Design review of a nanobody against arsenate reductase ArsC

The starting design was a 120-residue nanobody (VHH) modeled against arsenate reductase ArsC from a Blastocatellia bacterium. All structures and outcomes here were computed, so every effect on binding is a prediction.

Target sequence: MMKTILFACVENACRSPMAEAWARYLGGERVSAWSAGSHPSAEVNPQARLVMRERGIELADATPKRFEALPELTWDVVVTMGCGDECPWIPARRHVAWGIPDPKGQSLEVFRQVRGEIERRARELLKTLDST

Starting nanobody, numbered sequentially along the chain rather than by an antibody scheme: QVQLQESGGGLVQPGGSLRLSCAASGLSISEYVMSWYRQAPGKERELVATTDSDGGDPQYADSVKGRFTISRDNAKNTVSLQMNSLKPEDTAVYYCNLLYYEDEKLYDYWGQGTQVTVSS

The nanobody sat against a target helix and the loop following it. Target Arg53 made hydrogen bonds with binder Tyr37 and Asn97 and a salt bridge with binder Asp108. In CDR3, Leu99, Tyr101 and Leu106 lay along the helix, while CDR2 met target Glu54, Arg55 and Arg112.

The first step, D52I+S53E in CDR2, was expected to enhance affinity. Ile52 packed against target Glu54 as Asp52 had, plausibly with less charge repulsion. Glu53 gave up the serine's hydrogen bonds to target Glu54 and Arg112. Elsewhere, binder Tyr37 and Leu47 gained packing on target Arg53, Leu47 reached target Ile57, and the Asp108 salt bridge disappeared. Neither mutation could be credited alone, and both entered the running best.

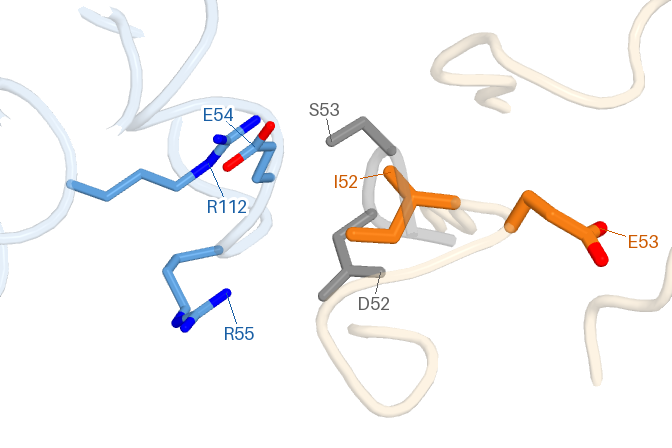
D52I+S53E near target Glu54, Arg55 and Arg112, with old side chains gray, new ones orange and target residues blue. Throughout, dashed lines are the polar contacts of just the one model drawn; the discussion ignores those that don't recur across predictions.

Y100W+Y101G, in CDR3, was expected to reduce affinity sharply, and the complex could not be modeled with confidence. Binder Tyr100 had only grazed target Leu50, whereas Tyr101 had covered target Pro46 and Gln47. Removing that ring was a likely cost, though the bulkier tryptophan may have contributed.

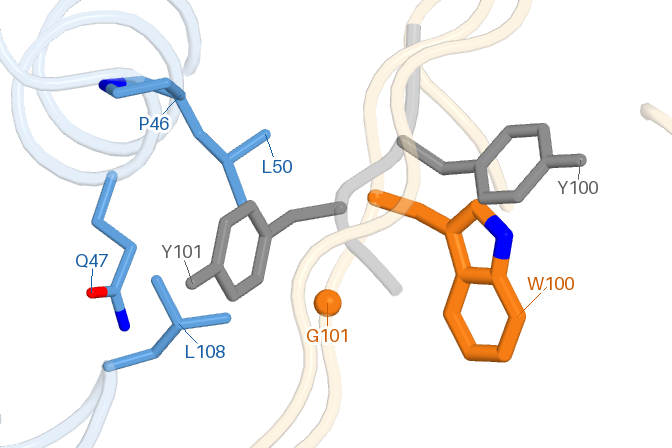
Y100W+Y101G with target Pro46, Gln47, Leu50 and Leu108.

For Q59D+L99N, the expectation was a large reduction in affinity, with no reliable pose. Binder Gln59 had rested on target Arg55 and Gly56, and Leu99 on target Leu50 and Arg53. Asparagine probably suited that greasy contact poorly, but the shorter aspartate could also have lost packing.

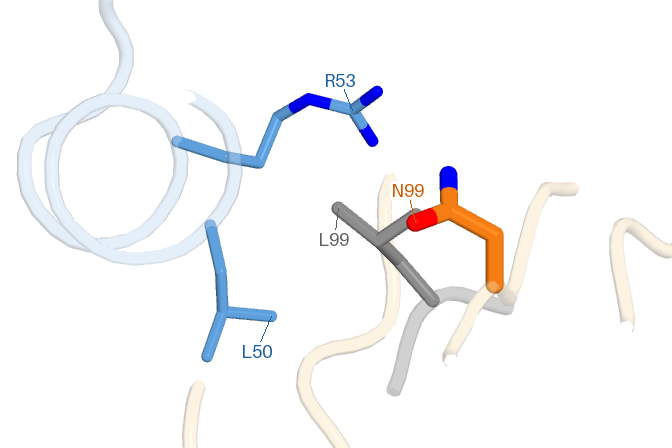
L99N beside target Leu50 and Arg53, with the variant laid onto the earlier pose.

The CDR1 mutation V33W was expected to reduce affinity greatly and left the binder's placement uncertain. Val33 had lightly touched target Leu50, Arg53 and Glu54, which suggested a space against the helix too shallow for an indole ring.

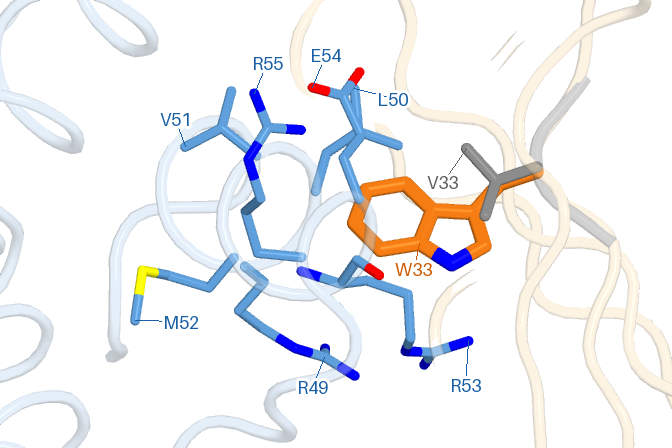
V33W overlaid on the earlier pose, along target Arg49 through Arg55.

With E53S+E102S, affinity was expected to fall. Neither binder position held a steady contact before or after, so the restored serine did not recover its hydrogen bonds. Binder Tyr101 gained target Leu50 and the Asp108 bridge to target Arg53 returned, while binder Leu47 lost target Ile57 and binder Thr50 lost target Arg53. The contacts did not show how the mutations caused this.

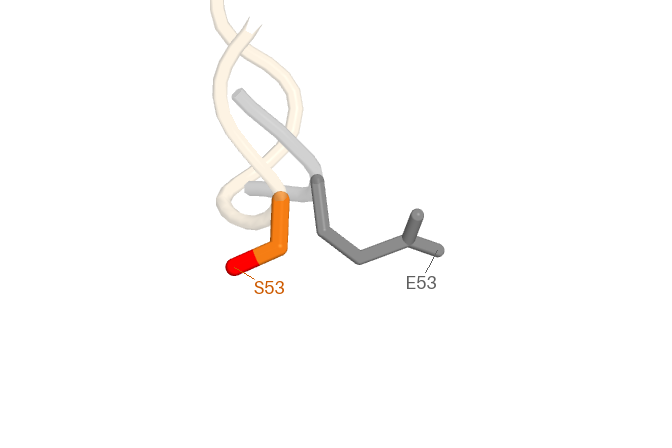
E53S, with no target residue close enough to draw.

A steep reduction in affinity was expected from S35D+Y100M, which yielded no trustworthy pose. Binder Ser35 had lain at the edge of target Arg53, and Tyr100 at the edge of target Leu50. An aspartate might seem a natural partner for arginine, but burying its charge could have been costly. The loss of the aromatic ring was another possible cause.

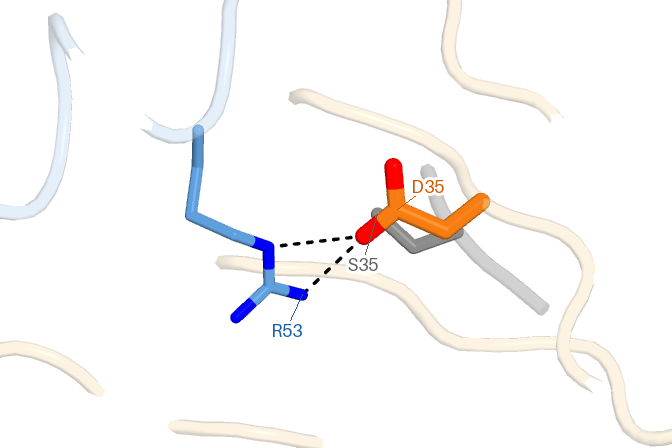
S35D next to target Arg53.

Y101N was expected to reduce affinity severely, and no convincing complex emerged. This mutation isolated the tyrosine's role: a small polar amide apparently could not replace a broad ring lying over target Pro46 and Gln47.

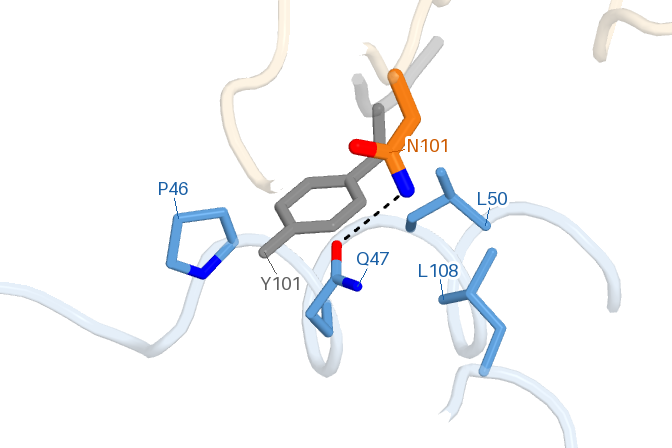
Y101N with target Pro46, Gln47, Leu50 and Leu108.

The next step, L99I, was expected to reduce affinity. Isoleucine still touched target Leu50 and Arg53, but the pose shifted. Binder Tyr37 and Leu47 lost their packing on target Arg53, and Tyr37 its hydrogen bond to target Glu58, although Asp108 again paired with Arg53. Branching nearer the backbone may have changed how the nanobody was seated, implying that shape mattered as well as hydrophobicity.

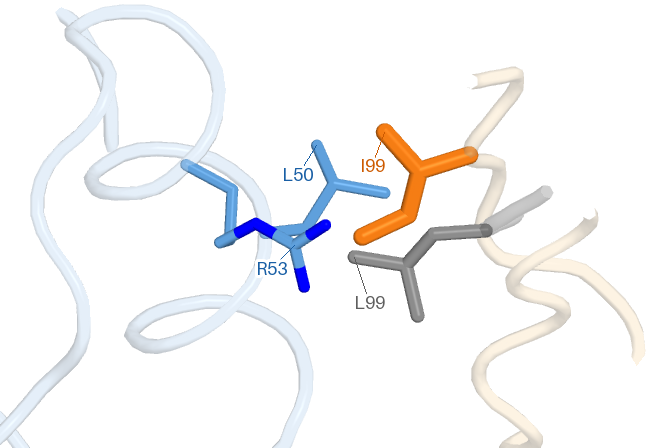
L99I against target Leu50 and Arg53.

G55N+N97W was expected to reduce affinity heavily, leaving no dependable pose. Binder Gly55 had made no steady contact, while Asn97 had hydrogen-bonded to target Arg53. Tryptophan probably removed that bond and crowded the arginine, though replacing a flexible CDR2 glycine may also have hurt.

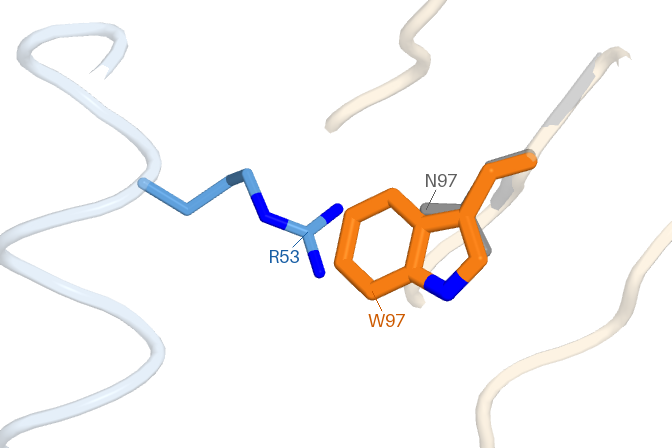
N97W near target Arg53, with the variant superimposed on the earlier pose.

M34V, in CDR1, was expected to enhance affinity. Neither side chain held a steady target contact, but neighboring Val33 now packed on target Leu50 and Glu54. Binder Tyr101 reached target Leu108, while Leu106 lost target Arg49. This position usually points into a nanobody's core, so valine may have acted by adjusting the loops. It joined the running best.

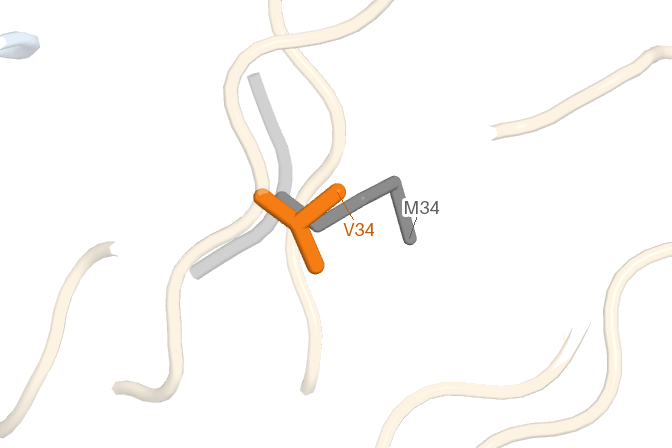
M34V, with no target residue near enough to be shown.

Affinity was expected to drop greatly with N97R, for which no pose was convincing. The mutation replaced a hydrogen-bond partner of target Arg53 with a long cation, inviting both repulsion and crowding. Together with the tryptophan variant, it suggested a need for a compact acceptor here.

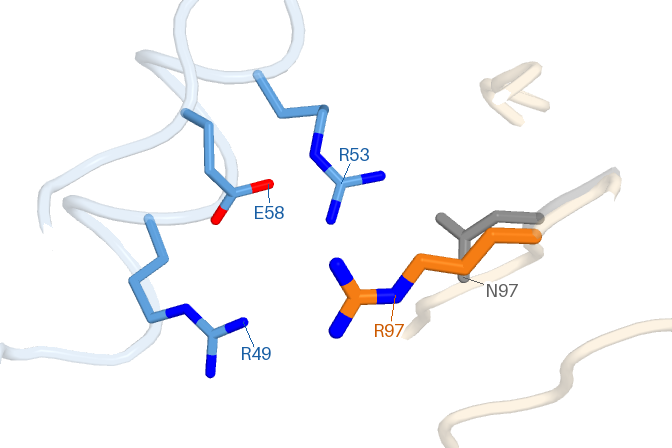
N97R laid onto the earlier pose, with target Arg49, Arg53 and Glu58.

Y100F was expected to leave affinity essentially unchanged. Phenylalanine brushed target Leu50 just as tyrosine had, so the hydroxyl appeared dispensable. The running best kept Tyr100.

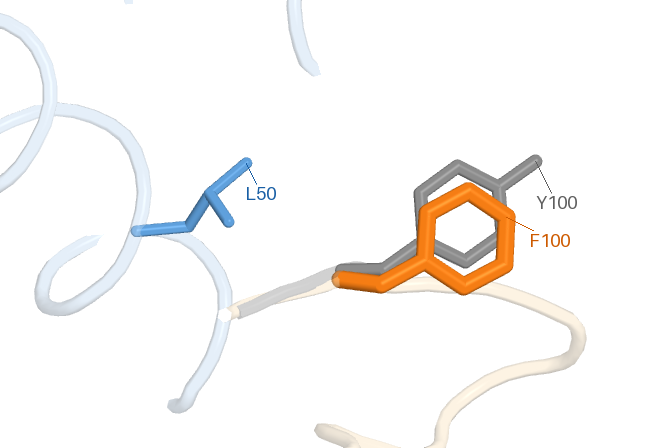
Y100F beside target Leu50.

Y101L brought an expected reduction in affinity. Leucine kept target Pro46 and Gln47 but lost the tyrosine's contacts with target Leu50 and Leu108, while binder Leu106 regained target Arg49. A hydrophobic side chain seemed to preserve the pose better than asparagine had, without matching the ring's reach.

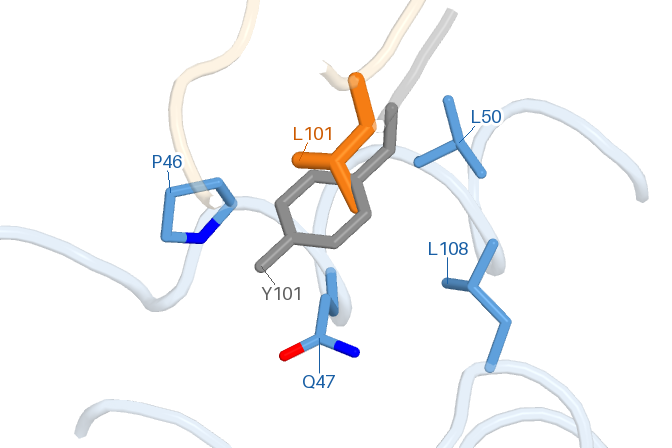
Y101L with target Pro46, Gln47, Leu50 and Leu108.

E53P+Q59E, in CDR2, was expected to enhance affinity. Pro53, like the glutamate it replaced, made no steady contact. Glu59 kept the glutamine's packing on target Arg55 and Gly56, and binder Leu106 picked up target Arg49. Proline may have stiffened the loop, and glutamate may have complemented Arg55, although no salt bridge appeared between them. Their effects were not separated, and both were carried forward.

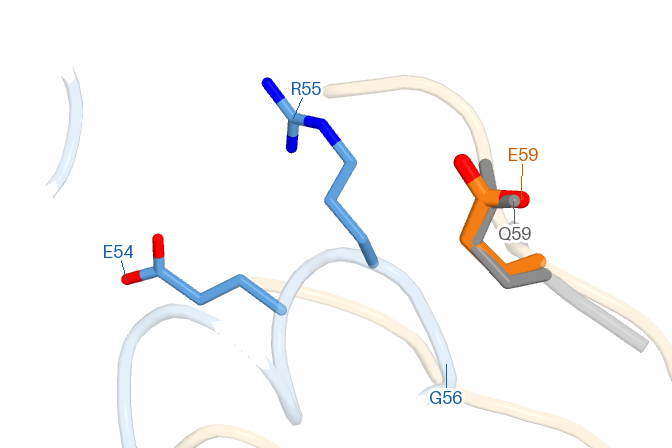
Q59E with target Glu54, Arg55 and Gly56.

For L106N+D108M, in CDR3, a large reduction in affinity was expected, and the binder could not be placed reliably. Leu106 had packed on target Pro46 and Arg49, and binder Asp108 had by then formed a salt bridge with Arg49. Losing the nonpolar contact, the charge pair or both could explain the outcome.

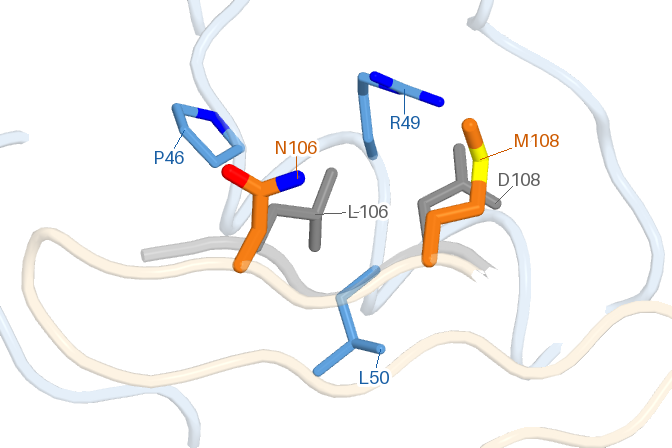
L106N+D108M overlaid on the earlier pose, with target Pro46, Arg49 and Leu50.

The best design overall carried M34V+D52I+S53P+Q59E relative to the start. It had a confidently modeled interface and was expected to have much higher affinity than the starting nanobody.

Final sequence: QVQLQESGGGLVQPGGSLRLSCAASGLSISEYVVSWYRQAPGKERELVATTIPDGGDPEYADSVKGRFTISRDNAKNTVSLQMNSLKPEDTAVYYCNLLYYEDEKLYDYWGQGTQVTVSS

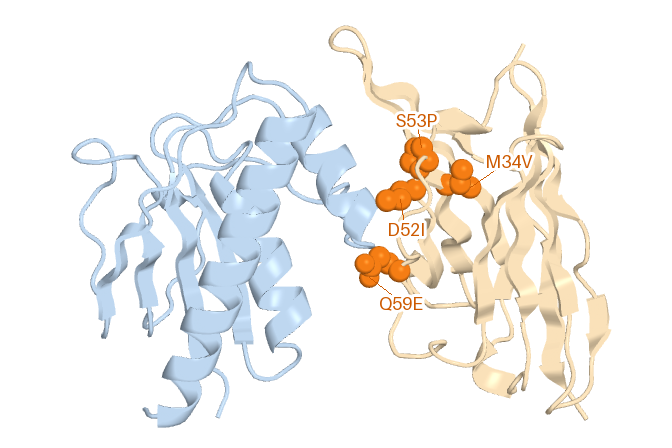
The final complex, with the target pale blue, the binder pale orange and side chains that differ from the start as orange spheres.

The predictions favored a binder built around target Arg53, with hydrogen bonds from Ser35, Tyr37 and Asn97 and packing from Val33, Tyr37 and Leu99. Along the helix, they favored a small side chain at binder position 33, leucine at 99 and a broad aromatic at 101 covering target Pro46, Gln47 and Leu108. Binder Leu106 and Asp108 supplied nonpolar and acidic partners for target Arg49, while framework Tyr37 and Leu47 held the target loop from Gly56 to Glu58.

Valine was favored at binder position 34. So were Ile52 against target Glu54 and Pro53 with Glu59, the latter beside target Arg55, though these were tested only in pairs. The predictions argued against bulk at binder position 33, a long cation at 97, beta-branching at 99 and smaller side chains at 101. They also gave no reason to pursue a salt bridge from binder Asp108 to target Arg53, which returned only in designs expected to bind more weakly than the running best.